User: My target is an HTH marR-type domain-containing protein from Halobacteria, possibly just one domain of it. Where does my 93-residue minibinder sit on it?

Target sequence: MSATEPDSEADSPDPNESLTELPPSSKLVYKVIEYEGSMTQEEIAAESRLCARTVRYALGKLEDAGLVTSRVHLEDARQSKYQLAD

Starting binder: PSVEEMVESILNYPKTPKAMRKGIKRAYRKAKRLGLLDPMPIQNFALDVVNSVLAGKEVESGGESKEELELKILRGALRLALKMIRKIDKANQ

Predicted complex (target, then binder):
């Protein structure tokens, strides 16, 4: 049994490898955030020209893959900002 | 893969409407005039997005038809790739 330390996350996702396996809407959203920096869902929808539901779907895939993180906006989740994970 | 190959793939896609073809040709001519058509690692993500759409991988839609979503993604990927190319060109000046 190999011990896995939580603070030893040596396998940060390789963005190219993890991103390649995601749906194309997620790939586009990732590149939009990479180009523009930290963005809300509404800003991403405007820049990507995707509708809001597609943007939420894409961001969900990216968060699940560890490729983006969000800063929670407690009063309105739509104001949460997304940025590339370190 | 090059920007030229990406443009040819989109133009050869049977579902690409005439208006999108015109926009892609205009974007391509601008990139060529600026000398920005050489393959670059940064363009790999945009090309991979185009290839994924042409392979039909995405089915999720937020109220758009599948065809509308596919075309929006193709247009967005090309537009973003050209923005990135122009940013690199500007930084080299």
């Amino acid at each position: 049994m190999s011990a896995t330390e939580p603070d030893s996350e040596a396998d940060s996702p390789d963005p190219n490898e993890s991103l390649t396996e995601l749906p194309p809407s997620s790939k586009l959203v990732y590149k939009v955030i990479e180009y523009e920096g930290s963005m809300t869902q509404e800003e991403i929808a405007a820049e990507s020209r995707l509708c809001a539901r597609t943007v939420r779907y894409a961001l969900g895939k990216l968060e699940d893959a560890g490729l983006v993180t969000s800063r929670v906006h407690l009063e309105d989740a739509r104001q949460s900002k997304y940025q590339l994970a370190d | 893969p090059s920007v030229e190959e990406m443009v040819e793939s989109i133009l050869n896609y049977p579902k690409t409407p005439k208006a999108m073809r015109k926009g892609i040709k205009r974007a391509y001519r601008k990139a060529k005039r600026l000398g920005l058509l050489d393959p670059m690692p940064i363009q790999n993500f945009a090309l991979d997005v185009v290839n994924s759409v042409l392979a039909g991988k995405e089915v999720e839609s937020g109220g758009e038809s599948k065809e509308e979503l596919e075309l929006k993604i193709l247009r967005g990927a090309l537009r973003l790739a050209l923005k990135m190319i122009r940013k690199i060109d500007k930084a080299n000046q």

Advisor: The site is mostly helical, with nonpolar and aromatic target residues such as Pro24, Val32, Tyr35 and Tyr57 among the charged Lys27, Lys31 and Glu47. The binder meets it with helices 3 and 4 and the loop between them. The structures are computed, so every effect on binding is a prediction rather than a measurement. Each variant is built on and compared with the template, the best design so far.

User: Is the variant with Phe45Ile, Glu60Ile and Ala77Gln worse at binding than the starting design?

Advisor: Yes, it is predicted to be worse, so the template stays. The binder's Phe45 rests against target Lys31 and its Glu60 against Tyr57, while its Ala77 grazes Leu28. The variant has no reliable pose, and the loss cannot be assigned to any one substitution.

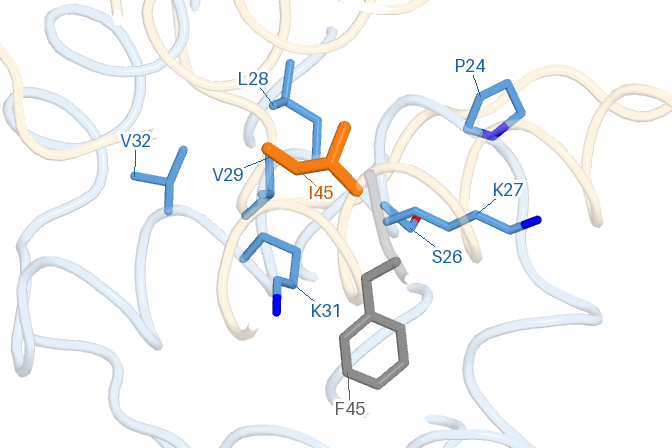
Phe45Ile, with the variant laid onto the earlier pose, showing the old side chain in gray, the new one in orange and target residues including Lys27, Leu28 and Lys31 in blue. The close-ups each come from a single predicted structure, whose polar contacts are dashed; the description keeps to bonds found in a majority of the models.

User: Suppose I introduce Lys87Glu. What happens to binding?

Advisor: Predicted binding decreases, and the substitution is dropped. Lys87, on binder helix 4, lies against target Tyr35; with glutamate, the binder cannot be placed with confidence. A long, positive side chain probably suits that aromatic ring better than a shorter, negative one.

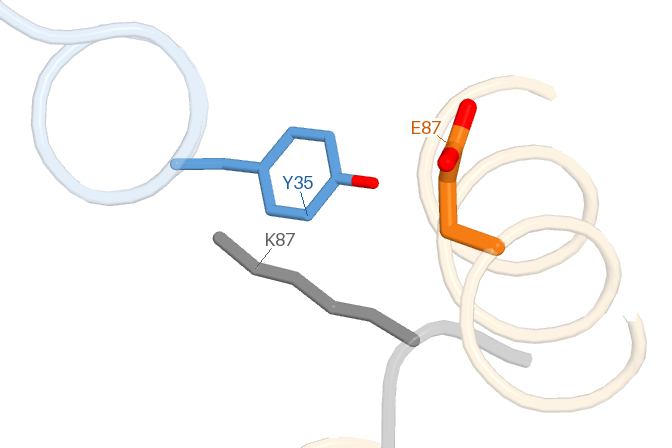
Lys87Glu beside target Tyr35.

User: Does Phe45Asp render the binder less effective?

Advisor: No, it is modelled as about equally effective, and the template is unchanged. On binder helix 3, aspartate keeps phenylalanine's contact with target Lys31 and adds a salt bridge to it, but sits near the target's negative Glu34. Binder Val49 gains contact with Leu28, while binder Asp48 loses its packing against Lys27 and Gly62 its backbone hydrogen bond to Thr54. The gains and losses may cancel.

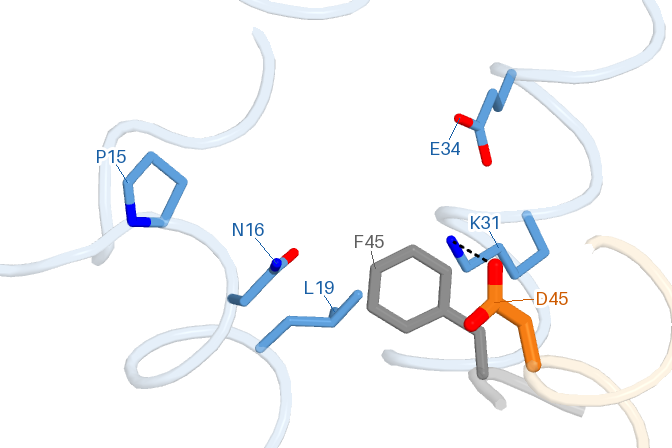
Phe45Asp with target residues including Lys31 and Glu34.

User: Sort the combination of Asp48Arg, Gly63Asn and Leu80Phe into one of three bins: stronger binder, weaker binder or no change.

Advisor: Weaker binder, by prediction, so it is set aside. In the template, Asp48 forms a salt bridge with target Lys27, Gly63 brushes target Cys51, and Leu80 nestles against target Lys31, Val32 and Tyr35. No dependable pose emerges for the variant. Charge repulsion at 48 or crowding at 80 could be responsible.

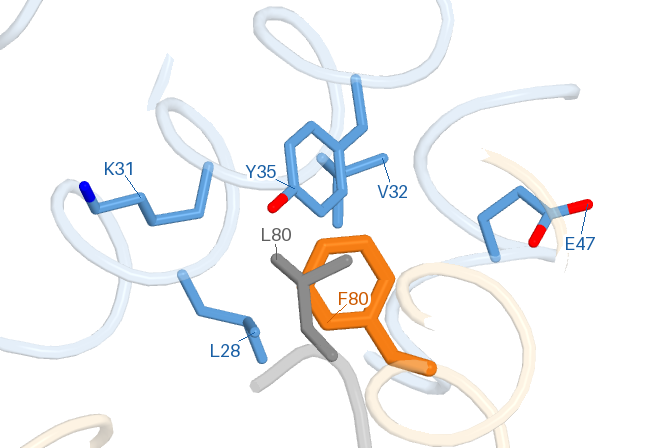
Leu80Phe among target Leu28, Lys31, Val32 and Tyr35.

User: Is the variant with Phe45Gly, Asp48Gln and Arg79Trp worse at binding than the template?

Advisor: Yes, it is computed to be worse and is not kept. Its placement is uncertain, but it removes the ring that meets target Lys31 and the charges that pair binder Asp48 with target Lys27 and binder Arg79 with target Glu47. Any of these losses might matter.

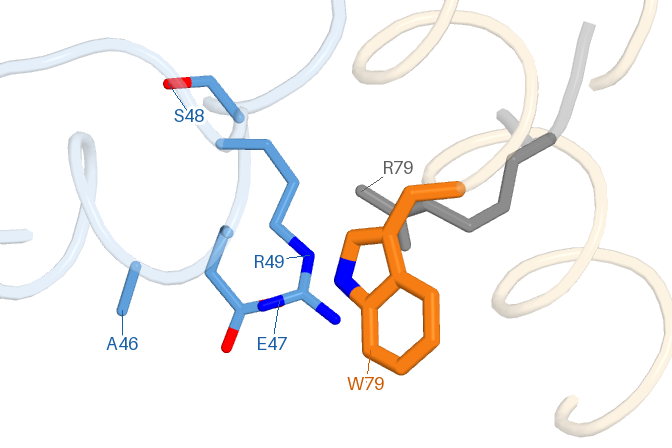
Arg79Trp near target Glu47, Ser48 and Arg49.

User: What happens to binding if I introduce Ile73Arg?

Advisor: Binding is expected to decrease, so isoleucine stays. From binder helix 4 it presses against target Pro24 and Ser25, whereas the arginine variant finds no convincing pose. A long, charged side chain is probably a poor match for the nonpolar proline ring.

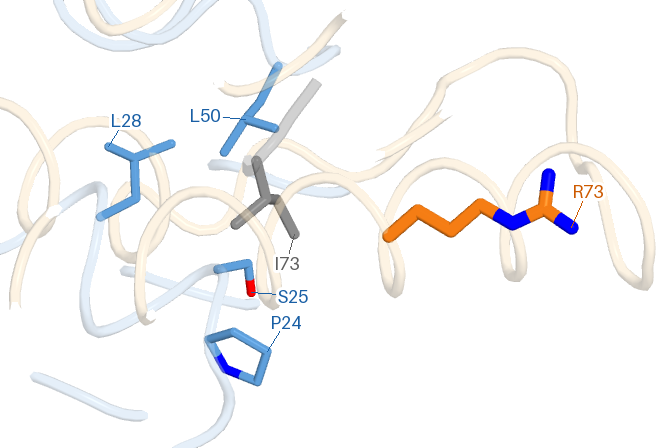
Ile73Arg, with the variant laid onto the earlier pose, near target Pro24, Ser25, Leu28 and Leu50.

User: Does Ser61Leu make the binder less effective?

Advisor: No, it is predicted to be more effective, and this variant becomes the template. Serine in the binder's loop only skims target Arg53 and Thr54, while leucine packs against Thr54 and Tyr57. Binder Val59 also reaches Tyr57, although Gly62 loses its hydrogen bond to target Thr54 and Glu64 its packing against target Cys51. The added nonpolar contact seems to outweigh those losses.

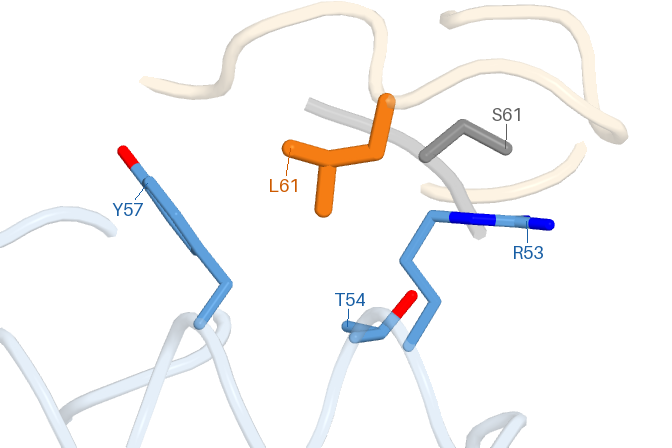
Ser61Leu beside target Arg53, Thr54 and Tyr57.

User: Stronger, weaker or no change: where does the variant with Glu64Leu, Ala77Leu and Leu80Gln belong?

Advisor: Far weaker in the prediction, so the template holds. Binder Glu64 and Ala77 make only glancing contacts, but Leu80 sits against target Lys31, Val32 and Tyr35. A polar glutamine may spoil that packing, or leucine at 77 may crowd target Leu28. With no trustworthy pose and the substitutions made together, the cause stays open.

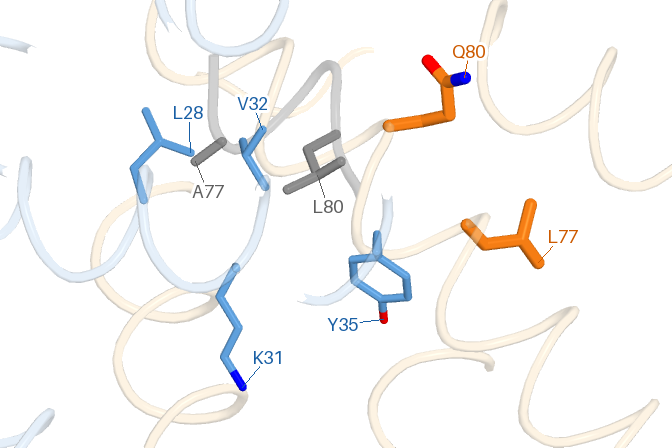
Leu80Gln and Ala77Leu with target Leu28, Lys31, Val32 and Tyr35.

User: Is the variant with Gly62Trp and Gly76Gln worse at binding than the template?

Advisor: Yes, it is modelled as far worse, and both glycines stay. Binder Gly62 now makes a backbone hydrogen bond to target Arg53, and Gly76 on helix 4 lightly touches target Leu28 and Ser48. The variant cannot be positioned reliably, perhaps because one or both sites lack room for a large side chain.

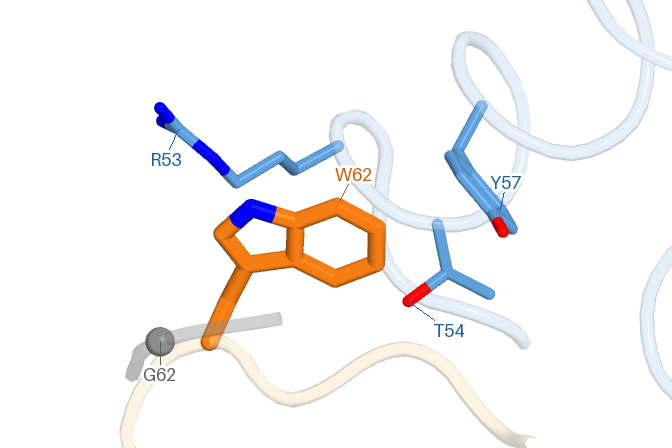
Gly62Trp near target Arg53, Thr54 and Tyr57.

User: Say I introduce Ala46Leu. What happens to binding?

Advisor: Predicted binding increases, and Leu46 joins the template. Neither alanine nor leucine at this helix 3 position has a lasting contact with the target, so contacts do not explain the gain. Leucine might steady the binder's own fold.

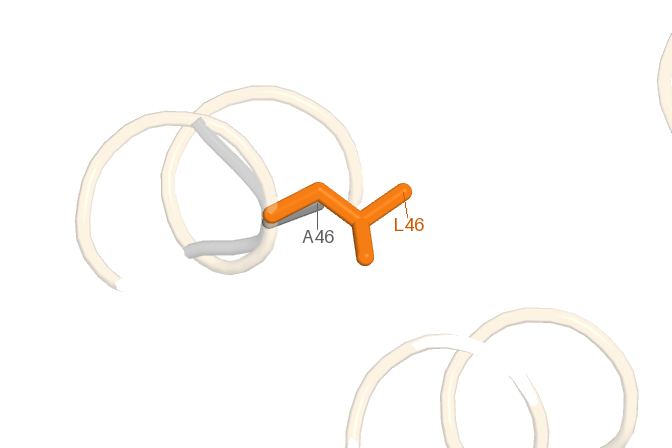
Ala46Leu, with no target residue close enough to draw.

User: Does Lys87Arg render the binder less effective?

Advisor: No, it is computed to be about equally effective, so the template keeps lysine. Both side chains lie against target Tyr35, and arginine adds a hydrogen bond to it without a clear benefit. Together with the glutamate result, this suggests that a long, positive side chain is what counts here.

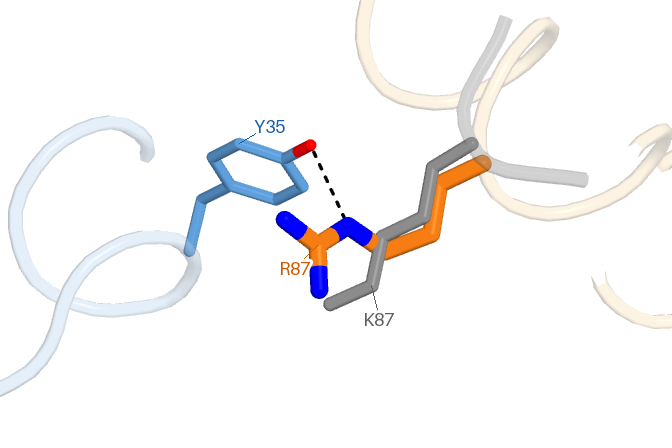
Lys87Arg beside target Tyr35.

User: Which bin fits Leu34Glu, Gln43Met and Lys87Arg together: stronger, weaker or no change?

Advisor: No real change is predicted, and the variant is not adopted. Binder positions 34, on helix 2, and 43, on helix 3, have no consistent target contact before or after. Arg87 leans on target Tyr35 as lysine does.

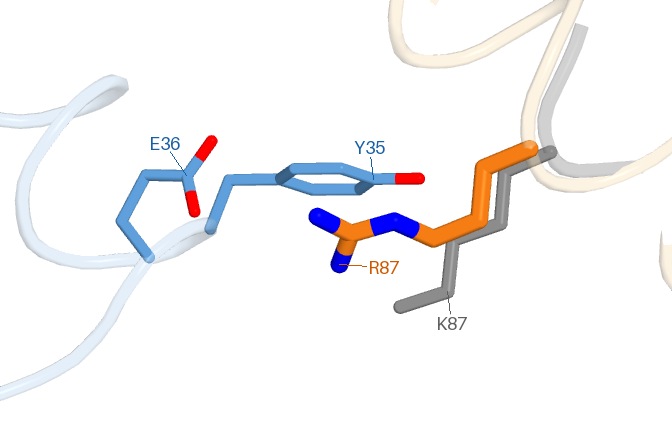
Lys87Arg with target Tyr35 and Glu36.

User: Is the Tyr13Glu variant worse at binding than the template?

Advisor: No, their modelled binding is comparable, and the template stays. Neither residue at this position on binder helix 1 steadily engages the target, which may be why exchanging a ring for a charge matters little.

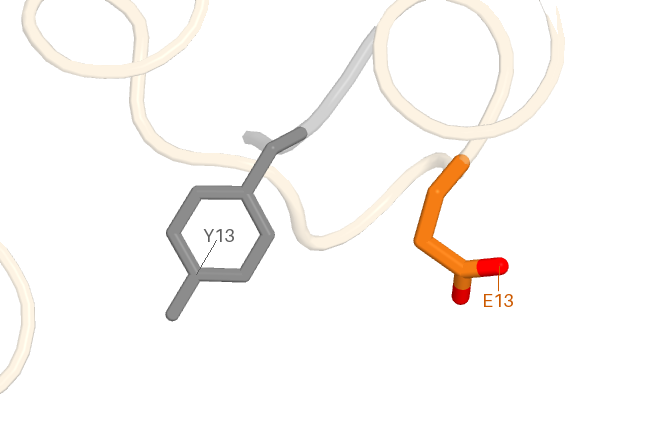
Tyr13Glu, with the old binder laid onto the new pose and no target residue near enough to draw.

User: If I introduce Lys30Arg, what happens to binding?

Advisor: Predicted binding stays put, and so does the template. The substitution preserves a positive charge on binder helix 2, where neither side chain keeps in touch with the target.

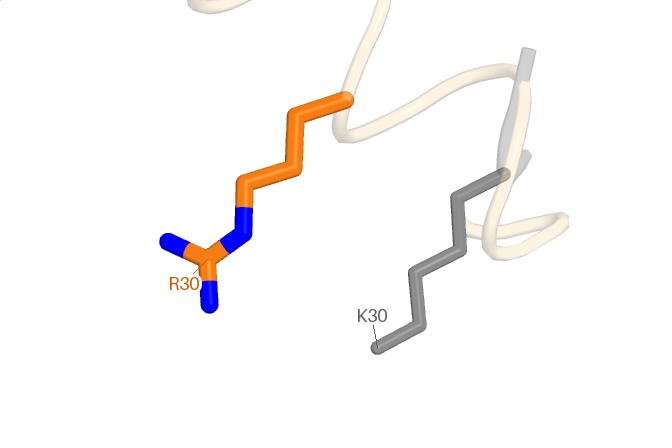
Lys30Arg, with the old binder laid onto the new pose and no target residue within drawing range.

User: Do Phe45Trp and Val49Tyr together make the binder less effective?

Advisor: Yes, far less effective by prediction, and neither is kept. On the template's helix 3, Phe45 contacts target Leu28 and Lys31, and Val49 contacts target Lys27. The variant has no credible pose. Both replacements are larger, so overcrowding is plausible, though neither can be blamed alone.

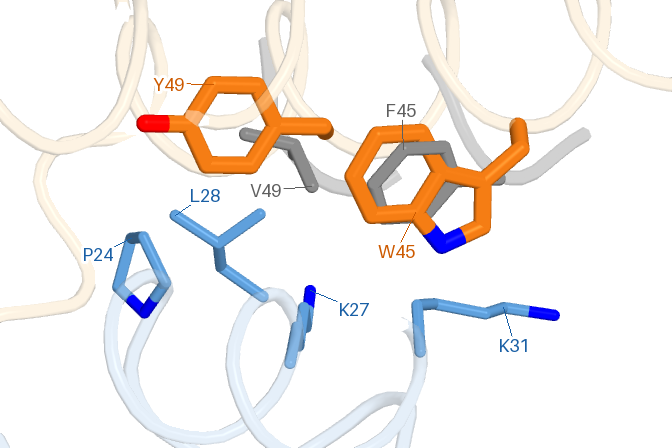
Phe45Trp and Val49Tyr with target Pro24, Lys27, Leu28 and Lys31.

User: Sort the variant with Leu37Lys, Pro39Tyr and Lys87Arg: stronger binder, weaker binder or no change?

Advisor: Stronger binder, as computed, and all three substitutions enter the template. Arg87 retains lysine's packing against target Tyr35 and adds a hydrogen bond, while binder positions 37 and 39 on helix 3 make no steady target contact in either design. Since Lys87Arg alone changes little, the other substitutions or the combination may matter, but the contacts do not show how.

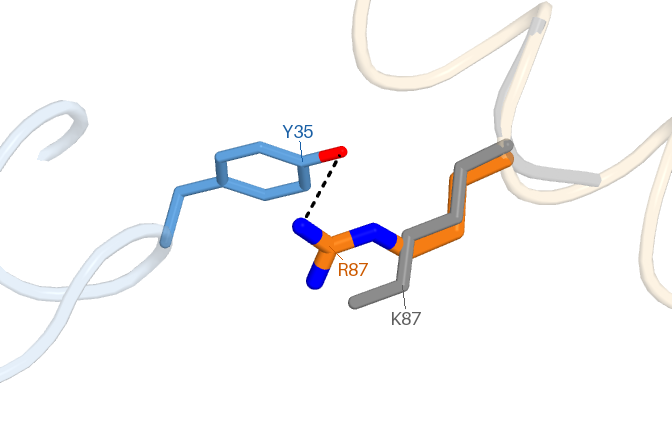
Lys87Arg next to target Tyr35.

User: Is the variant with Pro14Ser and Glu60Tyr worse at binding than this template?

Advisor: No, it is predicted to be better and becomes the template. Both positions are in binder loops, and neither holds a target contact just before or after the change. Elsewhere, binder Glu58 gains contact with target Ser25, and Leu61 gains packing and a backbone hydrogen bond with target Arg53, while Leu69 loses contact with target Thr54. The benefit may come from the interface loop settling differently, and neither substitution can take sole credit.

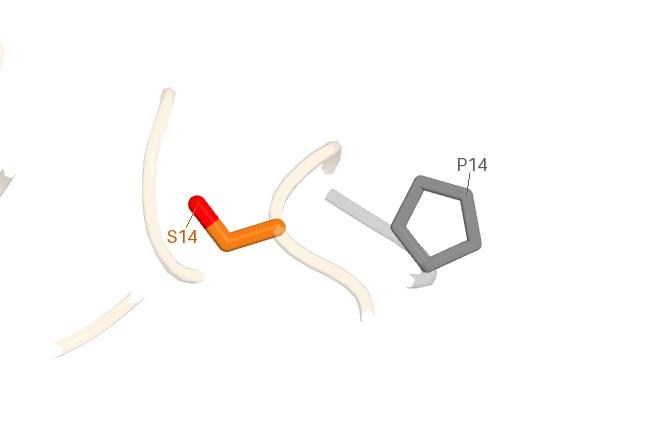
Pro14Ser, with the old binder laid onto the new pose and no target residue close enough to show.

User: What happens to binding with Val59Ile, Leu61Ile and Glu70Gln?

Advisor: Binding is expected to stay about the same, so the template is retained. Binder Ile59 still meets target Tyr57, and Ile61 still packs against target Arg53, Thr54 and Tyr57, though without the backbone hydrogen bond. Binder position 70 has no stable contact either way. The loop appears to tolerate similar nonpolar side chains.

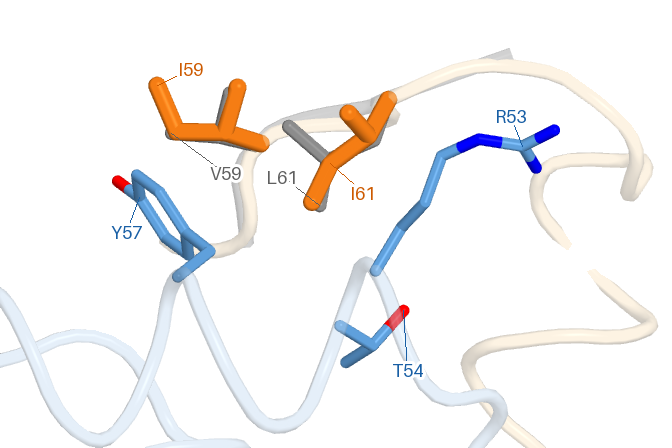
Leu61Ile and Val59Ile with target Arg53, Thr54 and Tyr57.

User: Which design is best overall?

Advisor: The one carrying Pro14Ser, Leu37Lys, Pro39Tyr, Ala46Leu, Glu60Tyr, Ser61Leu and Lys87Arg. It is predicted to bind far better than the start, and its interface is modelled with confidence.

Final binder: PSVEEMVESILNYSKTPKAMRKGIKRAYRKAKRLGLKDYMPIQNFLLDVVNSVLAGKEVYLGGESKEELELKILRGALRLALKMIRRIDKANQ

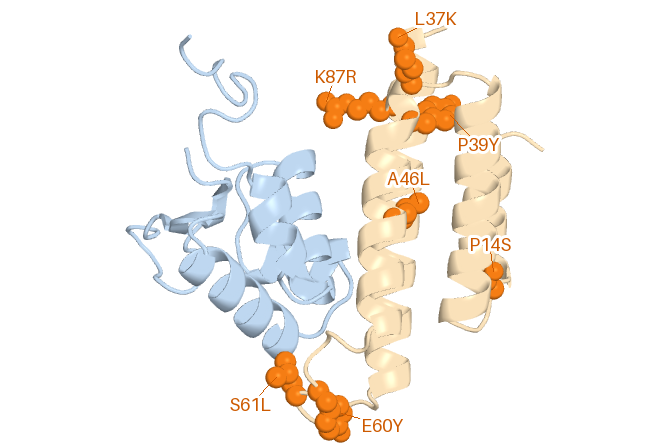
The whole final complex, with the target in pale blue, the binder in pale orange and side chains that differ from the start as orange spheres.

User: What does this target want from a binder?

Advisor: The predictions favor a branched, nonpolar side chain at binder position 61 against target Arg53, Thr54 and Tyr57, supported by another at 59. In the same loop, Glu58 hydrogen bonds to target Ser25.

On helix 3, the favored design pairs Asp48 with target Lys27 and sets the modestly sized Val49, Ser52 and Val53 along target Pro24 and Lys27. Position 45 can meet target Lys31 with either phenylalanine or aspartate. Leucine is favored at 46 despite having no steady target contact.

On helix 4, nonpolar Ile73 covers target Pro24, Ser25 and Leu28, while Leu80 and Met84 cover the patch around target Lys31 and Tyr35. Binder Lys83 forms salt bridges with target Glu36 and Glu47, Arg79 hydrogen bonds to the backbone of target Ser48, and position 87 suits lysine or arginine against Tyr35.

The predictions disfavor arginine at 73 and glutamate at 87. Less certainly, because these substitutions come only in groups, they argue against larger rings at 45 and 49, bulk at 62, 76 or 77, removing the charges at 48 and 79, and replacing Leu80.